# Substitutions in a minibinder against a Lachnospiraceae mRNA interferase

The target is an mRNA interferase from unclassified Lachnospiraceae.

Target sequence: MIETGGIYHISQNELPTGHEIWSNRPGIVISSNESLQTEGTVKIVYVSSKDRNRPNSVRISDKSFFHKNRGKKYREHIALCSQIHTVDKCRLESFYGKVSGKELKEIESAVKQTLF

Starting minibinder sequence: MSEENDNLSPEEKLEIVKKMYAEIEKVFRKLGHEVEIEQENGLYVLVIQLSKNLALFFAYDIYVGQITIYLYDDKIRNGIRLGYRYIR

Folding the sequences together gives this model.
């Protein structure tokens, strides 16, 4: 039940000393619904709580996350669209929320600008 | 999807959703549940607190014209999609 625009907890690899240093971080699914039905992997962009001043970053509303305490403290949710990751579906764990259609369009545009 | 035969403007669709959420809010508040309705960044969301940790989300995406319904457990920070409906 993975959906495009869904925000999921992305688990660490079984070998935490690997080159994937993005441990235990939210990821936004950007795979098409068609590929989600047929493939064992998904394409994601990670969400950061810090503005890394990277090109093609998209701010995600705190209201796109469903858990309590959203918006209680100053926190940023920055989709890092300059770095597209392919992860095994088994790494997608808890469902945290979903980006809006507007946010998804912004992410799509930012990703396209990254890929030329 | 439903955009090519859609007779309603985005504004008309939002008014339908507002009326729908108001009726749902009345029912659940009468039953003793906390209810929140928020609009931000193209989302119009109704949240019904079913118990301390369990909530029902009606998330209307103004851009897409669709309500998606989720059941969310805040204790385990996980949820499931129950269904969706386009507004026509």

All structures and binding changes described here are computed predictions, not laboratory measurements.

## Design 1: D61N

D61N is predicted to be severely damaging. In the starting design, which is the first parent sequence, D61 on binder strand 3 rests against target S100 and hydrogen-bonds to the backbone of G101. The variant has no reliable modelled placement on the target. Asparagine is similar in size but neutral, suggesting that the carboxylate's charge matters here.

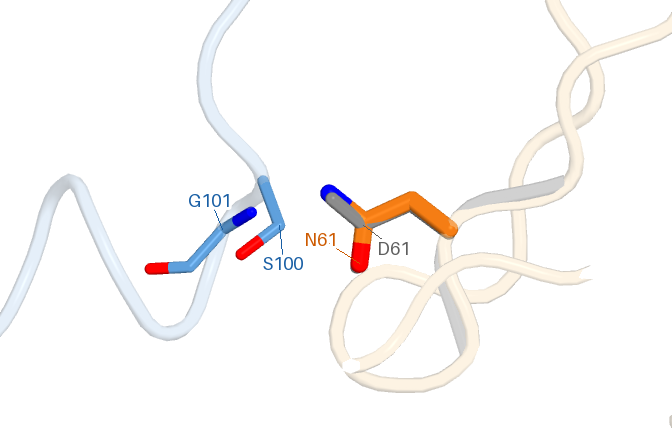
D61N overlaid on the parent's pose near target S100 and G101, with the old side chain gray, the new one orange and target residues blue. In every panel, a dashed line is a polar contact in that particular model; only those that persist from model to model count as bonds in the text.

## Design 2: E38Q

E38Q leaves computed binding essentially unchanged. On binder strand 1, glutamine still lies against target K63 but cannot keep the glutamate's salt bridge to it. That ion pair appears dispensable, and the parent sequence is retained.

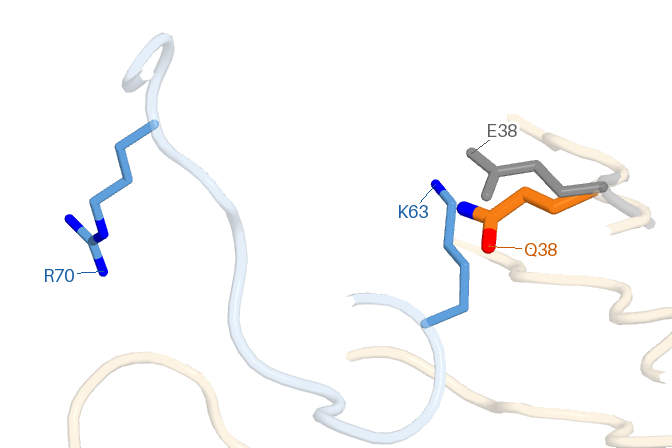
E38Q with target K63 and R70.

## Design 3: N78E

N78E comes out behind in the prediction and is dropped. On binder strand 5, both side chains touch target S94, but glutamate loses the asparagine's hydrogen bond to the F95 backbone. Elsewhere, binder L43 gains contact with target K63, and binder D74 leaves target H67. A short side chain able to donate a hydrogen bond probably suits this site better than a longer acid.

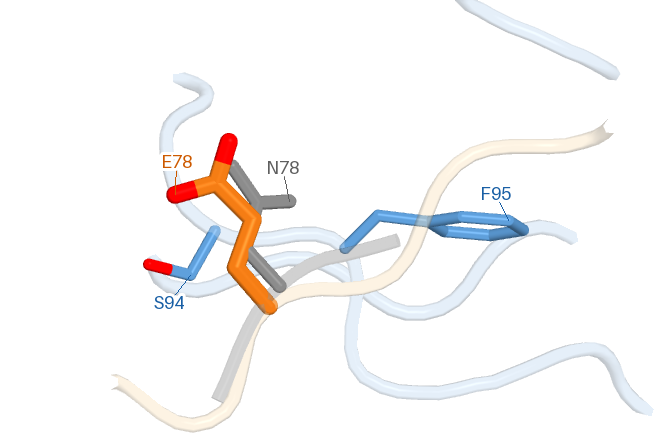
N78E with target S94 and F95.

## Design 4: Y70F/D74V/R81A

Computed binding goes down sharply with Y70F/D74V/R81A. In the parent sequence, binder Y70 on strand 4 sits against target F66 and F95. The binder's loop residue D74 touches target H67 and K68 and hydrogen-bonds to the K68 backbone, while binder R81 forms a salt bridge with target E3. Each substitution removes a polar group, but the variant cannot be placed with confidence, and no single change can be blamed.

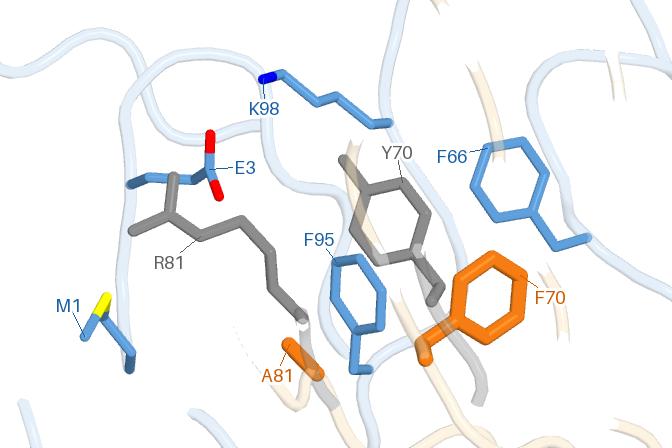
Y70F and R81A with target M1, E3, F66, F95 and K98.

## Design 5: Y72H

Y72H is predicted to be tolerated, with no clear gain, so the parent sequence stands. Tyrosine on binder strand 4 lies against target F66, H67 and Y96. Histidine keeps only the F66 contact but adds a hydrogen bond to that residue's backbone. Binder F57, Y70 and R77 also reach target R70, K98 and Y96, respectively, which may help offset the smaller ring.

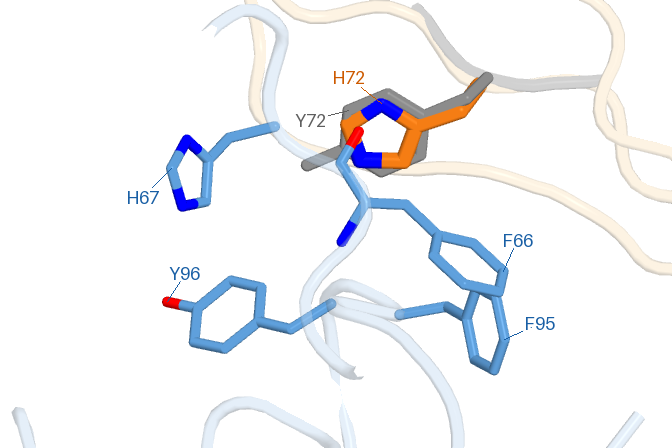
Y72H with target F66, H67, F95 and Y96.

## Design 6: R77N

R77N is expected to enhance affinity and is carried forward. Arginine on binder strand 5 leans on target H67, whereas asparagine only grazes S94, F95 and Y96. Binder E40 gains a salt bridge with target K63, and binder F57 meets target R70. The asparagine's own contacts hardly explain the gain, which may instead come from removing a long, positive side chain near target H67 and K68.

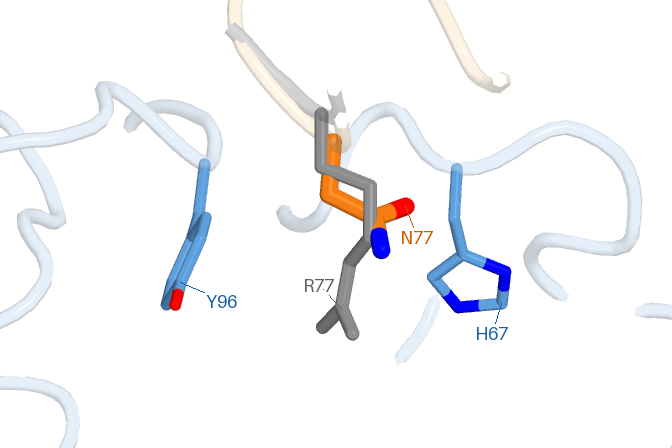
R77N with target H67 and Y96.

## Design 7: E38R

E38R is expected to reduce affinity and is not kept. In the parent sequence, which now carries R77N, binder E38 forms salt bridges with target K63 and R70. Arginine instead brings a positive charge close to K63. Binder E40 also loses its bridge to K63, and binder F57 leaves target R70, although binder N77 settles against target Y96. Since neutral glutamine was tolerated, repulsion is a likelier cause than loss of the acid.

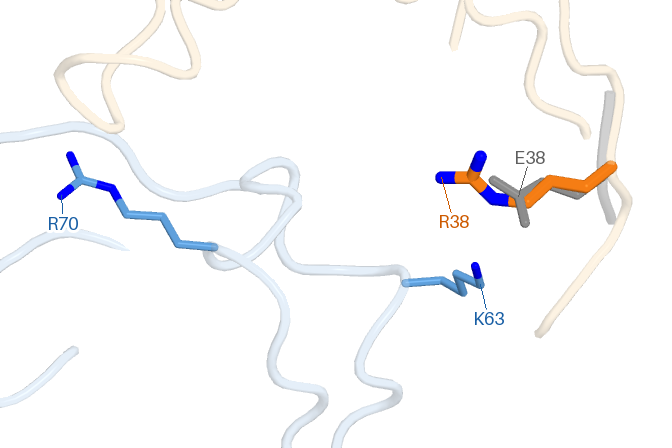
E38R with target K63 and R70.

## Design 8: A59W

A59W comes out ahead in the prediction and becomes the parent sequence. Alanine on binder strand 3 makes no lasting contact, while tryptophan spreads across target F66, K98, V99 and S100. Binder Y72 also gains target F95, and binder N77 gains target H67 and Y96. The large ring probably fills unused space, outweighing the loss of a salt bridge from binder E38 to target R70 and a backbone hydrogen bond from binder G79 to target F95.

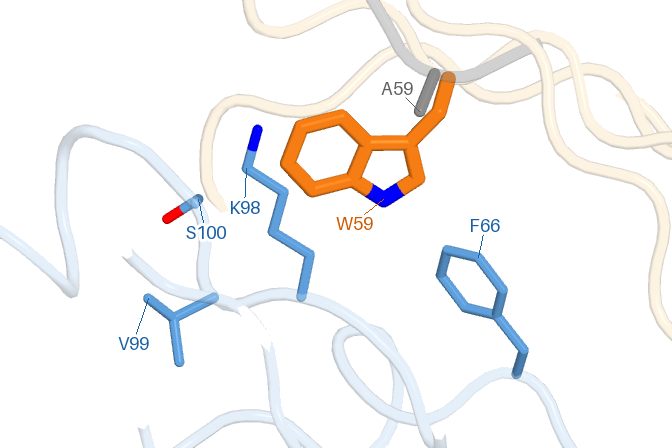
A59W with target F66, K98, V99 and S100.

## Design 9: Y72S

Y72S falls far behind the parent sequence in the prediction. Tyrosine covers target F66, H67, F95 and Y96, but serine reaches only F66, and binder N77 loses target H67. Gains elsewhere, including the restored backbone bond between binder G79 and target F95, do not compensate. Histidine was tolerated with similarly reduced reach, so the missing aromatic ring may be what matters.

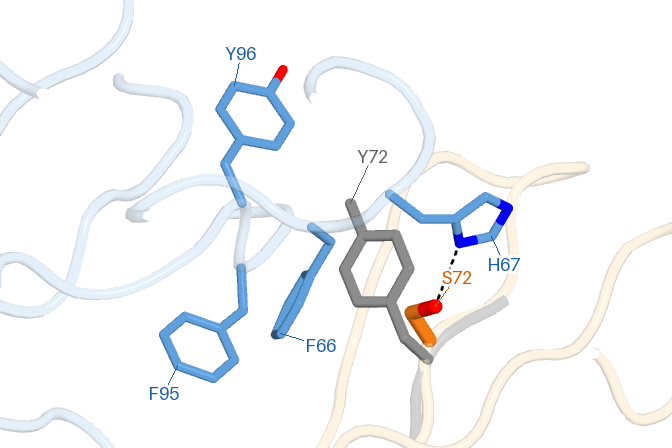
Y72S with target F66, H67, F95 and Y96.

## Design 10: D61N

With R77N and A59W present, D61N again sends computed binding steeply down. The aspartate's hydrogen bond to the target G101 backbone disappears, and asparagine finds no stable partner. Binder W59 also loses target V99 and S100, and binder N41 loses target S61, although binder G79 regains its bond to target F95. The carboxylate, a stronger acceptor than an amide, seems to anchor this part of the interface and is retained.

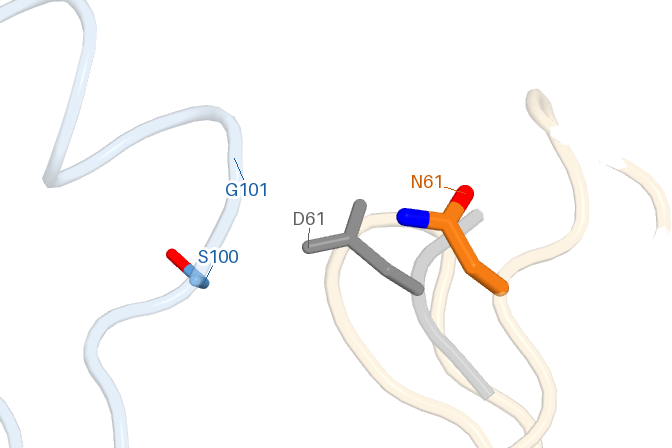
D61N with target S100 and G101.

## Design 11: N77V

N77V makes little difference to computed binding and is not adopted. Valine touches target H67 and Y96 just as asparagine does, while binder N41 gains a backbone hydrogen bond to target S100 and contact with E103. Position 77 therefore seems to favor a compact, uncharged side chain, whether polar or not.

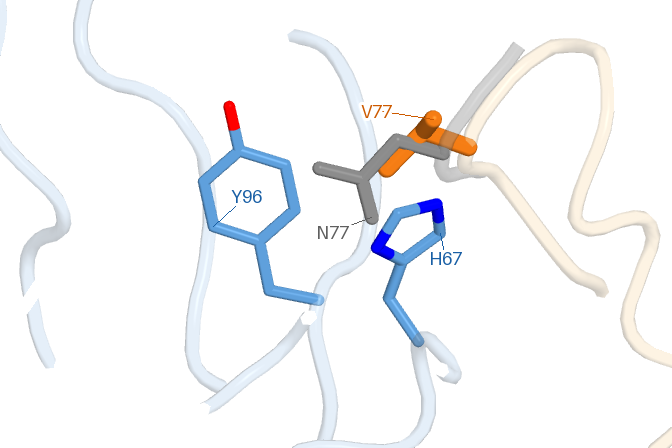
N77V with target H67 and Y96.

## Design 12: Y63D

Y63D is predicted to be tolerated but no better, leaving the parent sequence in place. The tyrosine, in a binder loop, rests on target G101, whereas aspartate merely brushes K102. The ring appears to contribute little, and the acid finds no salt bridge with the nearby target lysines.

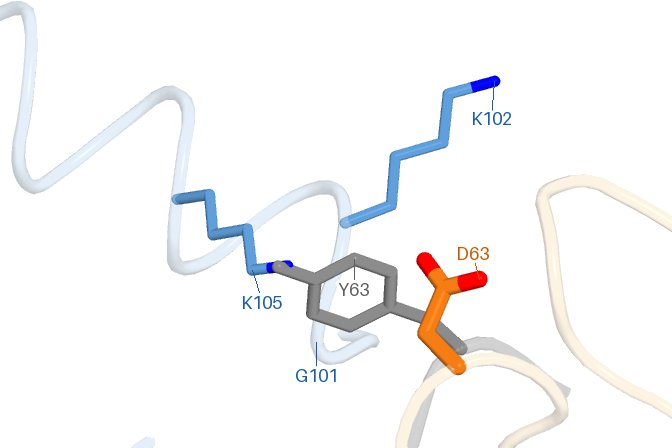
Y63D with target G101, K102 and K105.

## Design 13: E38A/D61N/Y70A

E38A/D61N/Y70A is expected to reduce affinity greatly. In the parent sequence, binder E38 pairs with target K63, and binder D61 bonds to the target G101 backbone. Binder Y70 hydrogen-bonds to target E3 and lies against F66 and F95. No dependable pose emerges for the variant. D61N alone already causes a large predicted loss, so the cost of either alanine remains unknown.

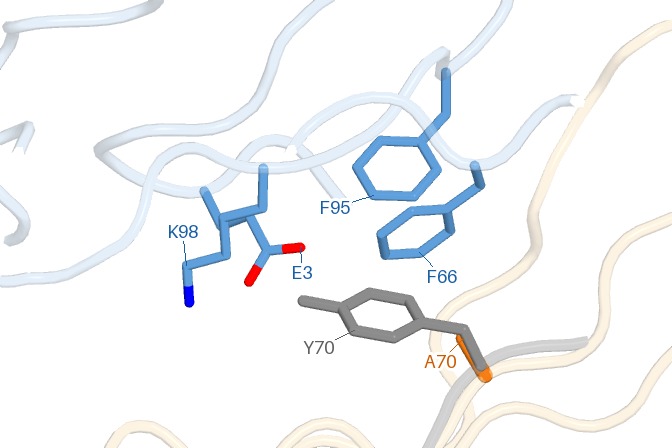
Y70A overlaid on the parent's pose, with target E3, F66, F95 and K98.

## Design 14: Y72T

Y72T is predicted to be strongly damaging and is discarded. Like serine, threonine keeps target F66 but gives up H67, F95 and Y96. Nearby, binder D74 gains a hydrogen bond to target H67 but loses its hold on K68. A small, branched side chain apparently cannot replace a flat ring on this aromatic surface.

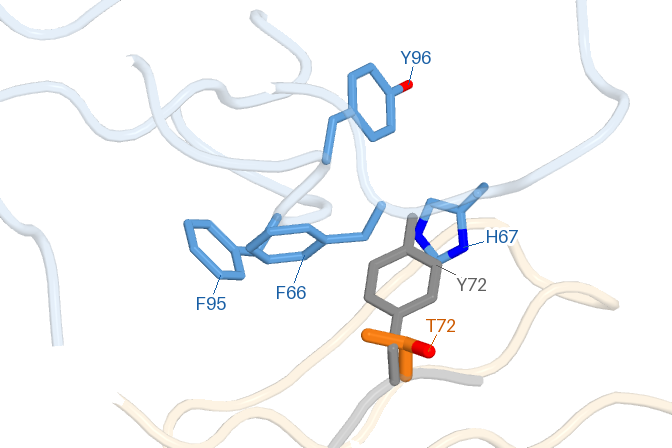
Y72T with target F66, H67, F95 and Y96.

## Design 15: N5E/E40S/Y72F

Computed binding goes up with N5E/E40S/Y72F, which becomes the parent sequence. Binder position 5, in a loop, has no persistent target contact before or after. On binder strand 1, S40 only skims target K63, where glutamate had rested against it. Binder F72 keeps target F66, H67 and Y96 but not F95, whose backbone again hydrogen-bonds to that of binder G79. Removing the tyrosine hydroxyl may ease that pairing, but the gain cannot be assigned to any one substitution.

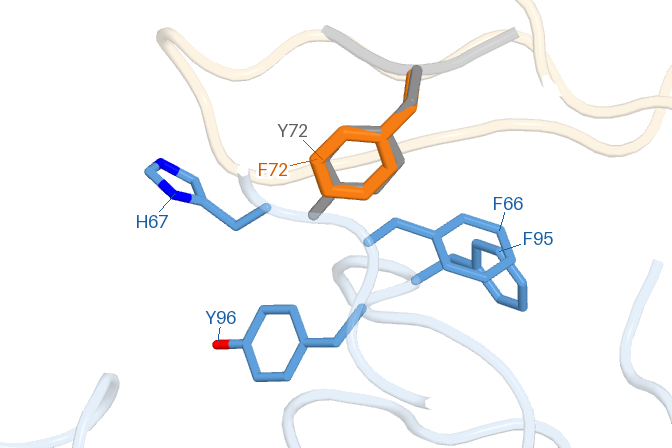
Y72F with target F66, H67, F95 and Y96.

## Design 16: Y63L/F72Y/N78S

Y63L/F72Y/N78S comes out about level in the prediction and is not adopted. Binder L63 touches target G101 and K105 as tyrosine did. Binder S78 preserves the asparagine's contact with target S94 and its hydrogen bond to the F95 backbone. Binder Y72 trades target Y96 for F95 and bonds to its backbone, while binder G79 loses its own bond there. These bonds may roughly balance, though the individual effects are not separated.

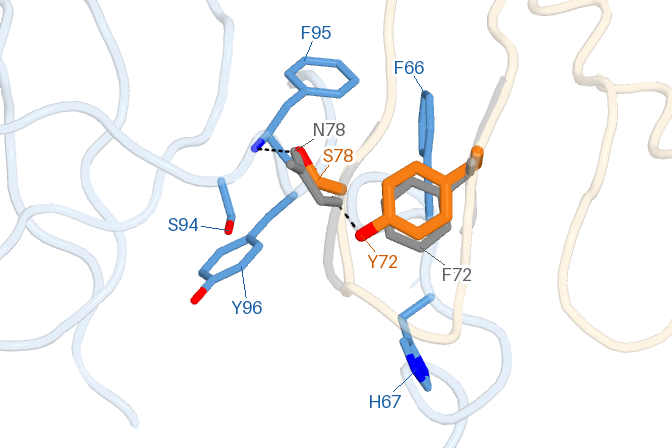
F72Y and N78S with target F66, H67, S94, F95 and Y96.

## Overall best design

Design 15 is the best overall, carrying N5E/E40S/A59W/Y72F/R77N. It comes out far ahead of the starting design in the prediction, with a confidently modelled interface.

Final sequence: MSEEEDNLSPEEKLEIVKKMYAEIEKVFRKLGHEVEIEQSNGLYVLVIQLSKNLALFFWYDIYVGQITIYLFDDKINNGIRLGYRYIR

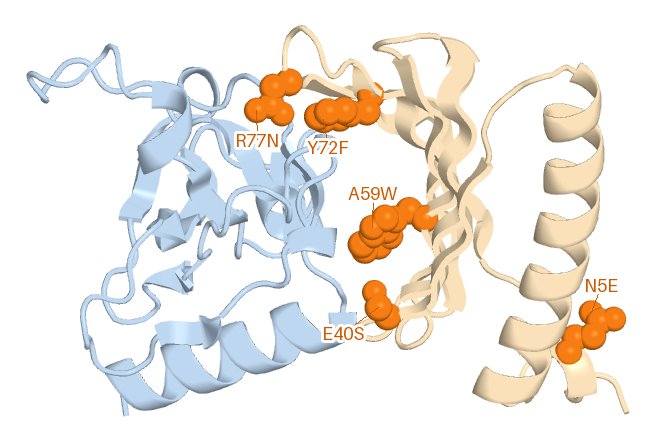
The final complex, with the target pale blue, the binder pale orange and side chains that differ from the start shown as orange spheres.

## What the target wants from a binder

The predictions favor aromatic side chains on the binder strands facing target F66. Tryptophan at binder position 59 bridges F66 and target K98 to S100. Position 72 favors a ring against target F66, H67 and Y96: phenylalanine and tyrosine both serve, and histidine was tolerated in the starting design.

The clearest polar preference is aspartate at binder position 61, bonded to the target G101 backbone. Position 78 favors a short hydrogen-bond donor to the target F95 backbone, such as asparagine or probably serine, and position 77 favors a compact, neutral residue. Binder Y70, D74 and R81, which hold target F66, F95, H67, K68 and E3 between them, are reasonable to keep, although they were changed only in combinations. Binder position 63 is permissive, and position 38 accepts glutamate or glutamine.

The predictions argue against asparagine at binder position 61, serine or threonine at 72, glutamate at 78, and arginine at 38 or 77, where it lies near the target's own basic residues.